Student: A phenylalanine sits amid the strands of this site on a HigB family toxin, from an Enterobacterales type II toxin-antitoxin system. What suits an antibody Fv here?

The target is: MAMRLLGRDKLEELKRYEPSSKNWIDAWSTELSLSNWKSKEEVKKHFPKVENIGDQIFLFKVDCCASYVETIIDFNRLLVFVTSVKGNDSGY

The starting design is: VH: QVQLVQSGAEVKKPGSSVKVSCKASGYLHKDDQIHWVRQAPGQGLEWIGVIYRIEDLTAYNQKFKGRATITADKSTSTAYMELSSLRSEDTAVYYCARSEDSFWVSGKGFDVWGQGTLVTVSS VL: QIQLTQSPSSLSASVGDRVTITCSASSSKFEIYWYQQKPGKAPKAWIYKTSNLYSGVPSRFSGSGSGTDYTLTISSLQPEDFATYYCQQYRTAPPTFGGGTKVEIK

Folding the sequences together gives this model.
């Protein structure tokens, strides 16, 4: 069983406003769909630069930009839910 | 226009549980989140946890993990927060709050708050 | 988790005074949110994303800051501004609040 990615609409919005993010988002989404992380340690091994807060929250930095993707990961259900994306909007 | 209406005040004994409800009147967007925050008398604000509408995903402040349980009933647009093994320091006003967190509207914080529910834990 | 330190914890000022409240974060690169709370009432959203006023917030309020240091300023204090003001971050979980600054009118 592989990770199920939820909240893809937020990723599509980020691509539209930050087109340089597209390649990273597509690659990151593909890597998730091929993974079956059972623990936060496995996430950190796969993405050594990921920020981890508590047991379930992970911040993935988008390589090209000042953007990142905030997620909640449910290891029991193999779910990755994109809860927020932060871009270079004028409100930063 | 969303309003959050919470259940009434409760008096509980140490060791018991309390379940506070938070009913949304008006329409919640699919990306809306319900957060729970408490405030002890004369003290500041403390985040307890959140529930998302999708898959009923929850996340908790580590301080409350194991004691707090957040659930939702989509048919009644109501979220619940249950706190178990109550102690006197759990005496507080408990608030629910909405966050609208999408790329286009994200960053507005907790923009709608319930009126608060006083929970008093005393012997 | 991110700690937010507000100062002062309380202040007294006269109507018409300029009042400044600070919020210092334990780490950088955050958006700061401000809430106004009056006694016996729920907090109200006041300022979002460091400097944006919510609808209905008087223009005498402003927010600024970057990095670790943020401020809420009231340019000419009014009697209705008596309240406690909380800063908050929720860029990363868990969301955290400052300890609050109580503003009293002399």
């Amino acid at each position: 069983m592989a990770m199920r990615l939820l909240g893809r609409d937020k990723l599509e919005e980020l691509k539209r406003y930050e087109p340089s993010s597209k390649n990273w988002i597509d690659a990151w989404s593909t890597e998730l769909s091929l993974s079956n992380w059972k623990s936060k340690e496995e996430v950190k091994k796969h993405f050594p630069k990921v920020e981890n807060i508590g047991d379930q929250i992970f911040l993935f930095k988008v390589d090209c930009c000042a953007s990142y993707v905030e997620t909640i990961i449910d290891f029991n259900r193999l779910l990755v839910f994109v809860t927020s994306v932060k871009g270079n909007d004028s409100g930063y | 226009q969303v309003q959050l209406v919470q259940s009434g005040a409760e008096v509980k004994k140490p060791g018991s549980s309390v379940k506070v409800s938070c009913k949304a009147s008006g329409y919640l967007h699919k990306d809306d989140q319900i957060h729970w925050v408490r405030q002890a008398p004369g003290q500041g604000l403390e985040w307890i946890g959140v529930i998302y509408r999708i898959e009923d995903l929850t996340a908790y402040n580590q301080k409350f993990k194991g004691r707090a349980t957040i659930t939702a009933d989509k048919s009644t647009s109501t979220a619940y927060m249950e706190l178990s093994s109550l102690r006197s320091e759990d005496t507080a006003v408990y608030y629910c709050a909405r966050s609208e967190d999408s790329f286009w509207v994200s960053g507005k914080g907790f923009d709608v708050w319930g009126q608060g529910t006083l929970v008093t834990v005393s012997s | 988790q991110i700690q937010l330190t507000q100062s002062p914890s309380s202040l007294s000022a006269s109507v018409g005074d300029r009042v400044t409240i600070t919020c210092s974060a334990s780490s950088s690169k955050f958006e700061i949110y401000w809430y106004q709370q009056k006694p016996g009432k729920a907090p109200k959203a006041w300022i979002y994303k460091t400097s944006n006023l919510y609808s209905g917030v008087p223009s005498r309020f402003s927010g600024s800051g970057s990095g670790t240091d943020y401020t809420l300023t009231i340019s000419s204090l009014q009697p209705e501004d008596f309240a406690t003001y909380y800063c908050q971050q929720y860029r990363t979980a868990p969301p955290t609040f400052g300890g609050g600054t109580k503003v009293e009118i002399k």

Tutor: That residue is the target's Phe81. Every structure and change in binding here is computed, not measured. Numbering runs sequentially along each chain. Antibody residues are marked heavy or light, and the rest are the target's.

Student: Take heavy Ser102Ile, heavy Phe103Met and light Arg91Ala. The serine grazes Lys10, the phenylalanine packs against Glu13, Leu14, Tyr17 and Val85, and the arginine hydrogen-bonds to Tyr68.

Tutor: Computed binding is about level, so the start remains the working design. The methionine keeps only Glu13 and the Tyr68 bond disappears, but heavy Val105 reaches Tyr17, perhaps compensating.

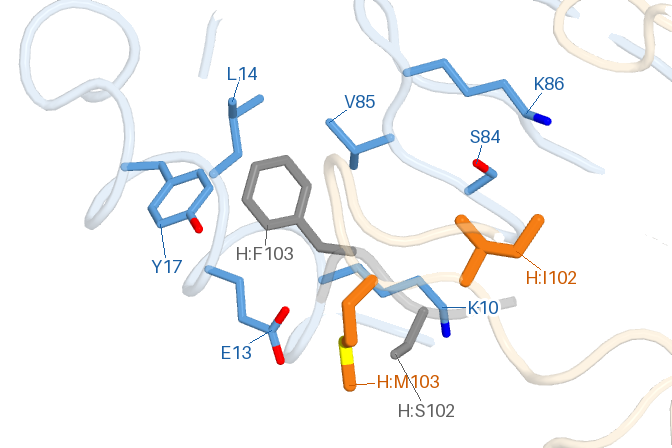
Heavy Phe103Met and Ser102Ile, with old side chains gray, new ones orange, and target residues including Lys10, Glu13 and Tyr17 blue. Only one of the repeated predictions is pictured each time, with dashes for its possible hydrogen bonds; the description keeps to bonds found in a majority of the models.

Student: What about heavy Leu28Thr, heavy Tyr52His and light Ala93Ile? The leucine has no steady contact, the tyrosine lies against Ile72, Phe81 and Thr83, and the alanine meets Ile57.

Tutor: This design is less likely to bind, by the model. No reliable pose emerges, so contacts cannot say which mutation matters.

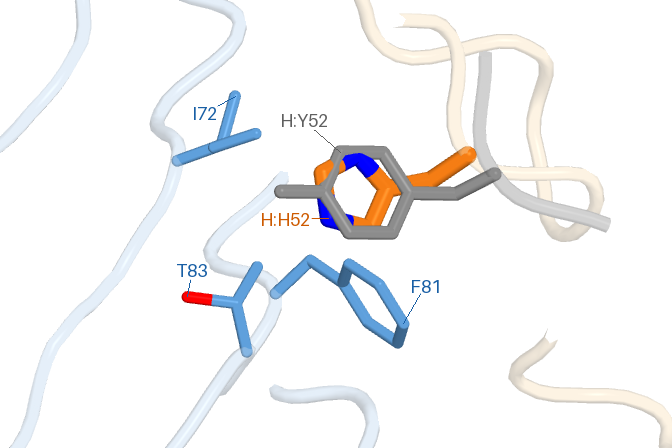
Heavy Tyr52His beside target Ile72, Phe81 and Thr83.

Student: And heavy Leu57Asp, heavy Trp104Tyr and light Arg91Gln? The leucine touches Asp74 and Phe81, the tryptophan Glu13 and Tyr17, and the arginine Tyr68.

Tutor: Computed binding goes down sharply, with no dependable placement. A carboxylate beside Asp74 and hydrophobic Phe81 may be unwelcome, though nothing isolates it.

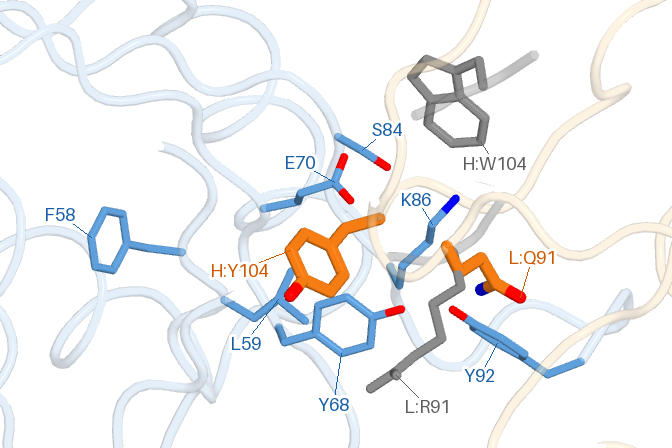
Heavy Trp104Tyr and light Arg91Gln, laid onto the earlier pose, near target Tyr68, Glu70 and Lys86.

Student: Consider heavy Glu55Asp, heavy Asp101Ser and light Glu31Arg. Heavy Glu55 forms salt bridges with Arg4 and Arg77, the aspartate brushes Lys10 and Thr83, and light Glu31 skims Gly91 and Tyr92.

Tutor: The model makes binding far less likely and leaves the pose uncertain. A shorter acid might reach the arginines poorly, but either charge change could also contribute.

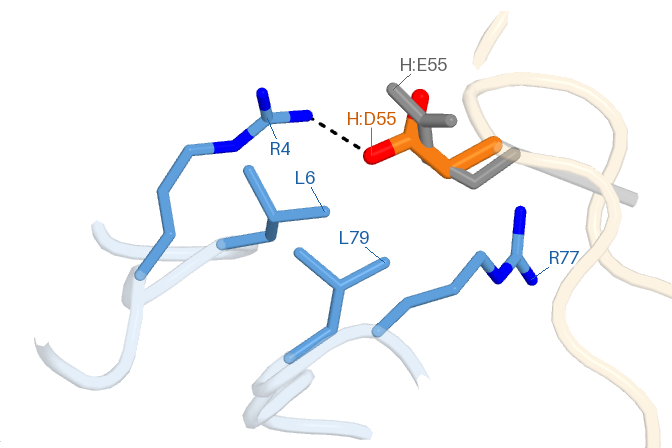
Heavy Glu55Asp with target Arg4, Leu6, Arg77 and Leu79.

Student: How about heavy Tyr52His, Trp104Tyr and Ser106Pro? The tyrosine covers the Phe81 patch, the tryptophan meets Glu13 and Tyr17, and the serine has no regular partner.

Tutor: Computed binding goes down. Without a trustworthy pose, the cause stays open.

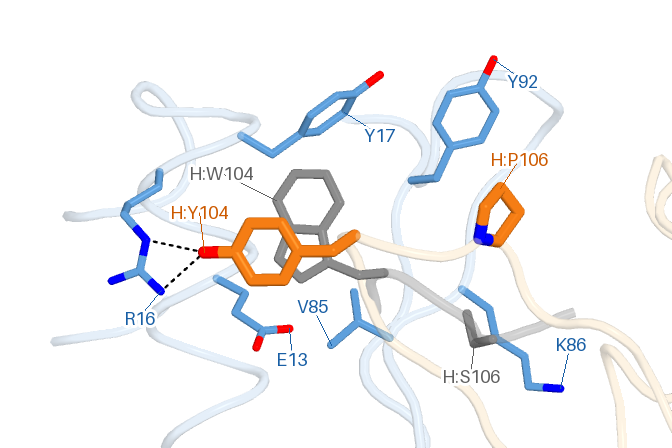
Heavy Trp104Tyr and Ser106Pro near target Glu13, Tyr17 and Tyr92.

Student: Suppose heavy Tyr52His comes with heavy Ile54Lys and light Ala93Ile. Both original heavy residues touch Phe81, and the alanine touches Ile57.

Tutor: That design is much less likely to bind, by the model, and has no clear placement. Putting a charge against Phe81 could add a penalty.

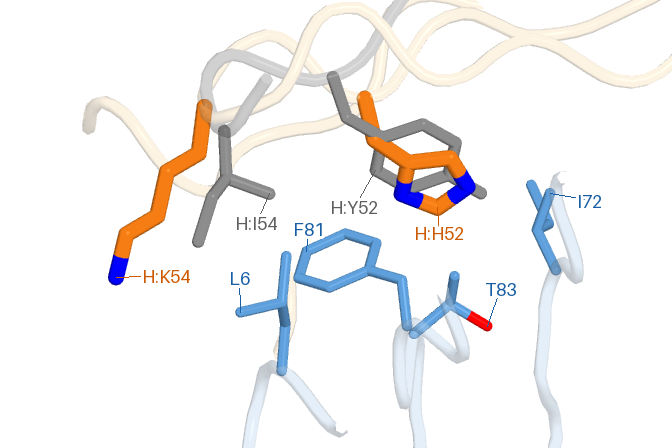
Heavy Tyr52His and Ile54Lys with target Leu6, Ile72, Phe81 and Thr83.

Student: And heavy Tyr52His, Ile54Phe and Phe103Tyr? The first two positions share Phe81, while the third rests against Glu13, Leu14, Tyr17 and Val85.

Tutor: Computed binding falls, and the pose is unresolved. Heavy Tyr52His is a recurring suspect, but its companions confound it.

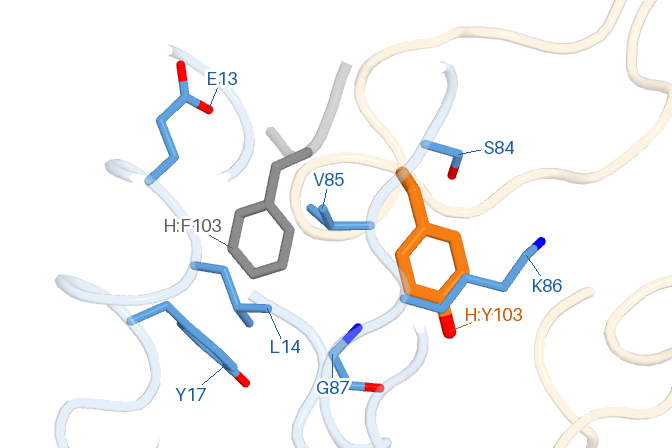
Heavy Phe103Tyr among target Glu13, Leu14, Tyr17 and Val85.

Student: What of heavy Leu57Asp, heavy Phe103His and light Glu31Ile? The leucine contacts Asp74 and Phe81, the phenylalanine covers the Leu14 patch, and the glutamate hardly reaches Gly91 and Tyr92.

Tutor: Computed binding drops steeply, with no convincing pose. Making two hydrophobic contact residues polar is a plausible cause.

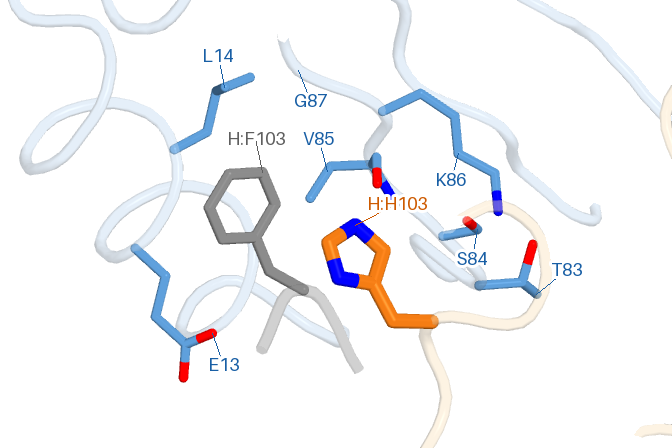
Heavy Phe103His, laid onto the earlier pose, near target Glu13, Leu14 and Val85.

Student: What does heavy Tyr52His do alone, replacing the ring against Ile72, Phe81 and Thr83?

Tutor: It makes binding less likely, by the model, so the start is still the working design. The pose is uncertain, but histidine is smaller and more polar, and probably covers this largely hydrophobic patch less well.

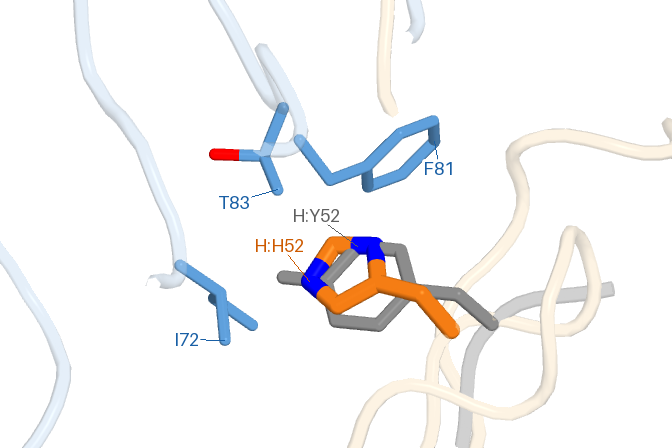
Heavy Tyr52His facing target Ile72, Phe81 and Thr83.

Student: And light Glu31Asn alone? The glutamate only skims Gly91 and Tyr92.

Tutor: Computed binding goes up, and this becomes the working design. The asparagine just brushes Gly91, while heavy Glu55 gains Leu6 and light Arg91 stops packing against Tyr68. Removing the charge may help, but the contacts offer little explanation.

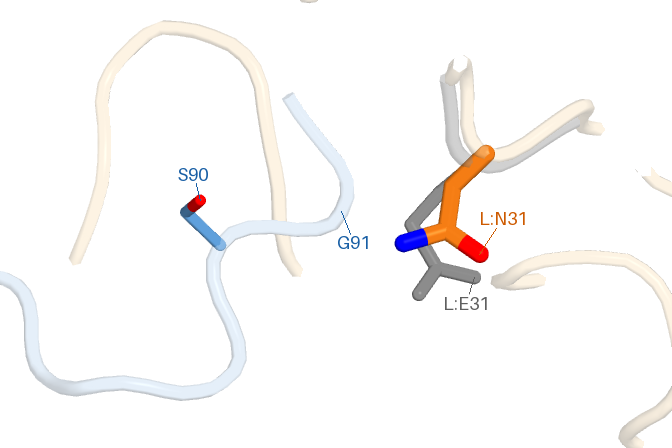
Light Glu31Asn near target Ser90 and Gly91, with the old binder laid onto the new pose.

Student: Take heavy Leu57Val, Trp104Phe and Ser106Pro. The leucine now touches Asp74, Leu79 and Phe81, the tryptophan has packing and a backbone hydrogen bond with Glu70, and the serine grazes Lys86.

Tutor: This design is more likely to bind, by the model, and all three carry forward. In a shifted pose, the valine meets Ile72 and Phe81, the phenylalanine meets Glu13, and the proline brushes Tyr92. Heavy Ala59 gains Ile72 and heavy Tyr60 a backbone hydrogen bond with Gln56. A closer fit to the strands may outweigh lost salt bridges to Asp9 and Lys10.

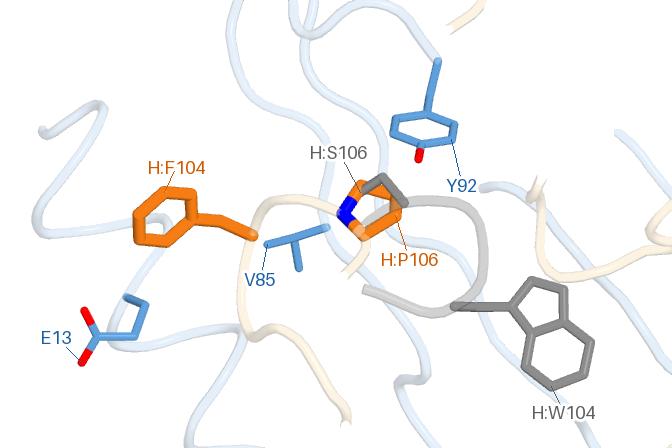
Heavy Trp104Phe and Ser106Pro near target Glu13, Val85 and Tyr92, with the old binder laid onto the new pose.

Student: What about heavy Tyr52Ile? The tyrosine still spans Ile72, Phe81 and Thr83.

Tutor: Computed binding goes far down. Isoleucine keeps Ile72 and Phe81, but the pose moves, gaining a salt bridge to Lys10 while losing the one to Arg4 and the Gln56 bond. Given the histidine result, neither a ring nor hydrophobicity alone seems to replace tyrosine.

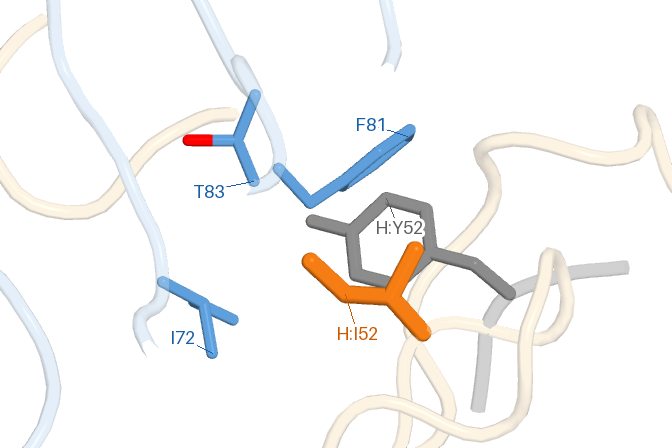
Heavy Tyr52Ile against target Ile72, Phe81 and Thr83.

Student: And light Phe30Lys, where the ring scarcely contacts Gly91?

Tutor: Binding is about as likely as before, by the model, so the working design stands. The pose shifts and the lysine lies against Asn88, hydrogen-bonding to its backbone, apparently for little net benefit.

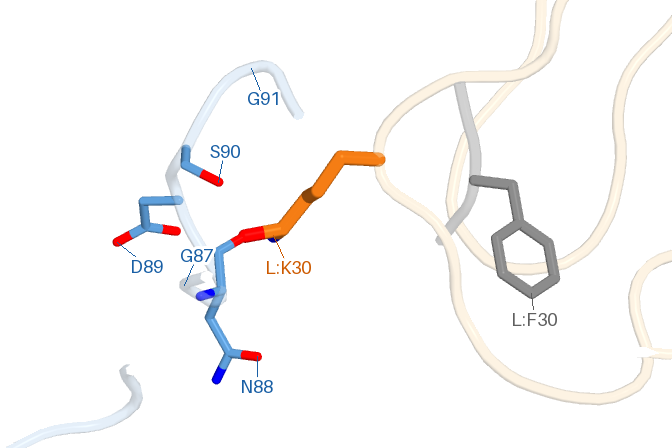
Light Phe30Lys beside target Asn88 and Gly91.

Student: Suppose light Phe30Lys joins heavy Ser102Arg and Val105Gly. The phenylalanine grazes Gly91, the serine grazes Lys10, and the valine has no lasting contact.

Tutor: Computed binding rises, and the working design takes all three. The lysine rests on Tyr92 and heavy Phe103 gains Lys10. Neither new heavy residue touches the target steadily, but since the lysine alone is neutral, they may help by reshaping their loop.

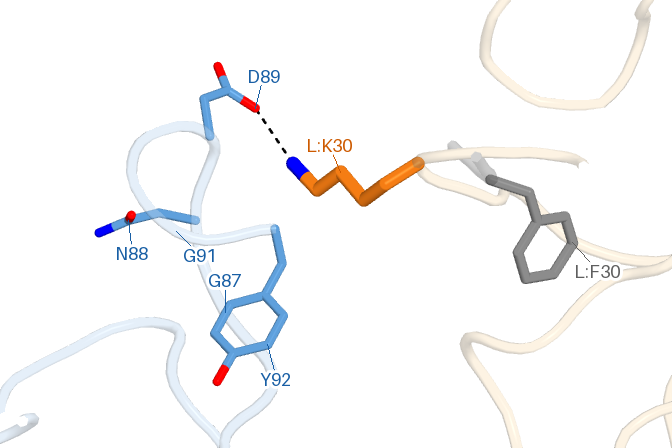
Light Phe30Lys beside target Gly91 and Tyr92.

Student: How do heavy Val57Arg, heavy Gly105Asp and light Arg91Tyr fare? The valine sits on Ile72 and Phe81, the glycine lacks a steady partner, and the arginine has a backbone hydrogen bond with Lys86.

Tutor: They leave the design far less likely to bind, by the model, with no reliable pose. Charge at heavy position 57 may again suit the hydrophobic patch poorly, though it never changes alone.

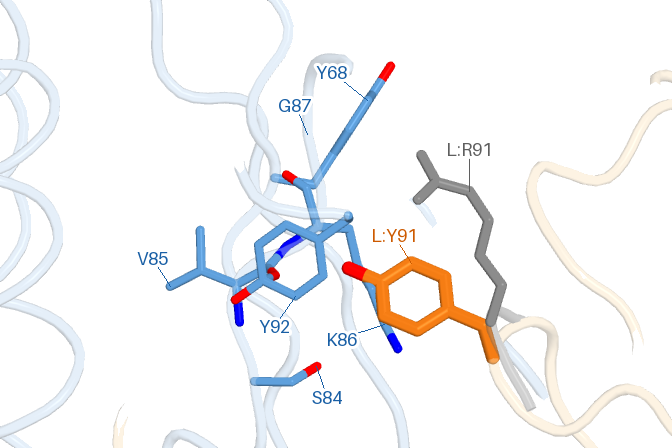
Light Arg91Tyr, laid onto the earlier pose, near target Tyr68, Lys86 and Tyr92.

Student: Consider heavy Gln33Tyr, heavy Phe103Pro and light Arg91Met. The glutamine has no stable contact, the phenylalanine touches Lys10, Glu13, Leu14 and Val85, and the arginine bonds with Lys86.

Tutor: Computed binding goes up, making this the working design. The pose shifts: the new tyrosine meets Phe81, the proline meets Thr83, and the methionine keeps the Lys86 backbone bond while adding Ser90. Backbone hydrogen bonds also link heavy Asp56 with Arg77 and heavy Asp101 with Lys10. Together these may outweigh heavy Tyr52 losing Ile72 and Thr83, and heavy Ile54 losing Phe81.

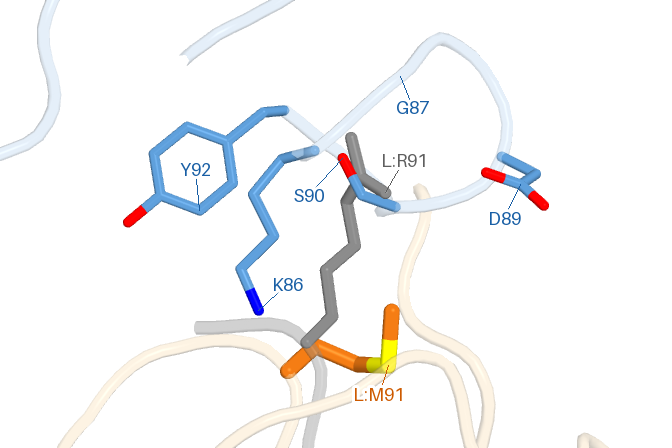
Light Arg91Met with target Lys86, Ser90 and Tyr92.

Student: And heavy Glu55Leu, Ala59Val and Pro106Asn? The glutamate pairs with Arg77 and touches Leu6, the alanine meets Ile72, and the proline meets Ser90.

Tutor: Computed binding goes down heavily, and no pose is dependable. Leucine cannot form the salt bridge, although crowding by valine or a looser loop could also matter.

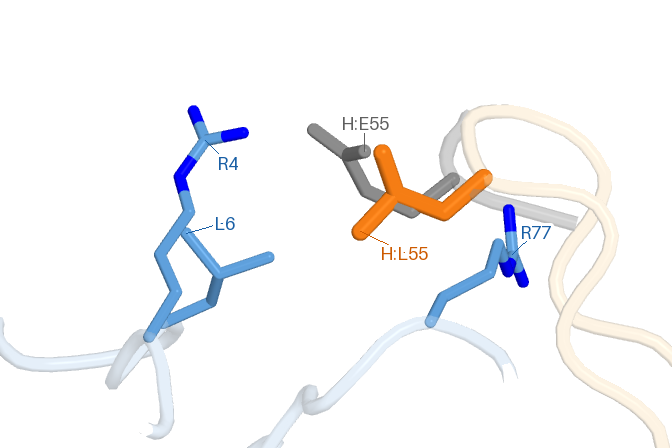
Heavy Glu55Leu near target Arg4, Leu6 and Arg77.

Student: Which design comes out best overall?

Tutor: The working design, carrying heavy Gln33Tyr, Leu57Val, Ser102Arg, Phe103Pro, Trp104Phe, Val105Gly and Ser106Pro, with light Phe30Lys, Glu31Asn and Arg91Met. By the model, it is far more likely to bind than the start, and its interface is confidently predicted.

Its sequence is: VH: QVQLVQSGAEVKKPGSSVKVSCKASGYLHKDDYIHWVRQAPGQGLEWIGVIYRIEDVTAYNQKFKGRATITADKSTSTAYMELSSLRSEDTAVYYCARSEDRPFGPGKGFDVWGQGTLVTVSS VL: QIQLTQSPSSLSASVGDRVTITCSASSSKKNIYWYQQKPGKAPKAWIYKTSNLYSGVPSRFSGSGSGTDYTLTISSLQPEDFATYYCQQYMTAPPTFGGGTKVEIK

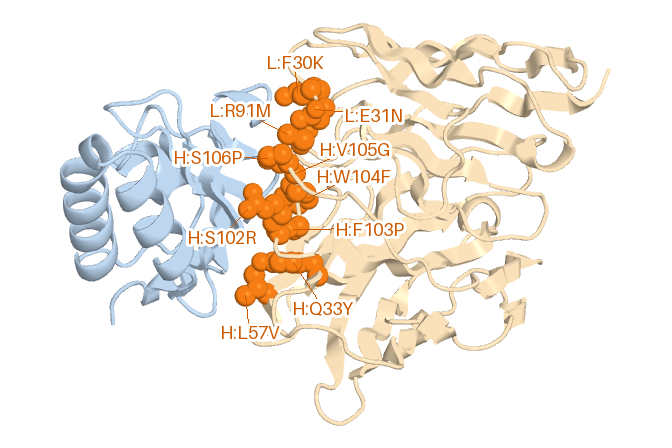
The whole final complex, with the target pale blue, the binder pale orange, and side chains differing from the start as orange spheres.

Student: So what does this target want?

Tutor: The predictions favor uncharged, hydrophobic cover for Phe81 and Ile72, supplied by heavy Tyr33, Tyr52, Val57 and Ala59. Around that they favor complementary charges: heavy Glu55 with Arg77, heavy Asp101 with Lys10, and heavy Lys65 with Asp55. Heavy Phe104 lies against Ile57 and Glu70, and joins heavy Gly105 and light Met91 in backbone hydrogen bonds with Lys86, while heavy Pro103 and Pro106 meet Thr83 and Ser90. At light position 31, neutral asparagine is preferred to glutamate.

The clearest thing to avoid is replacing heavy Tyr52 with histidine or isoleucine. More tentatively, since those mutations come in groups, the predictions disfavor charge at heavy positions 54 and 57, and shortening or removing the acid at heavy position 55.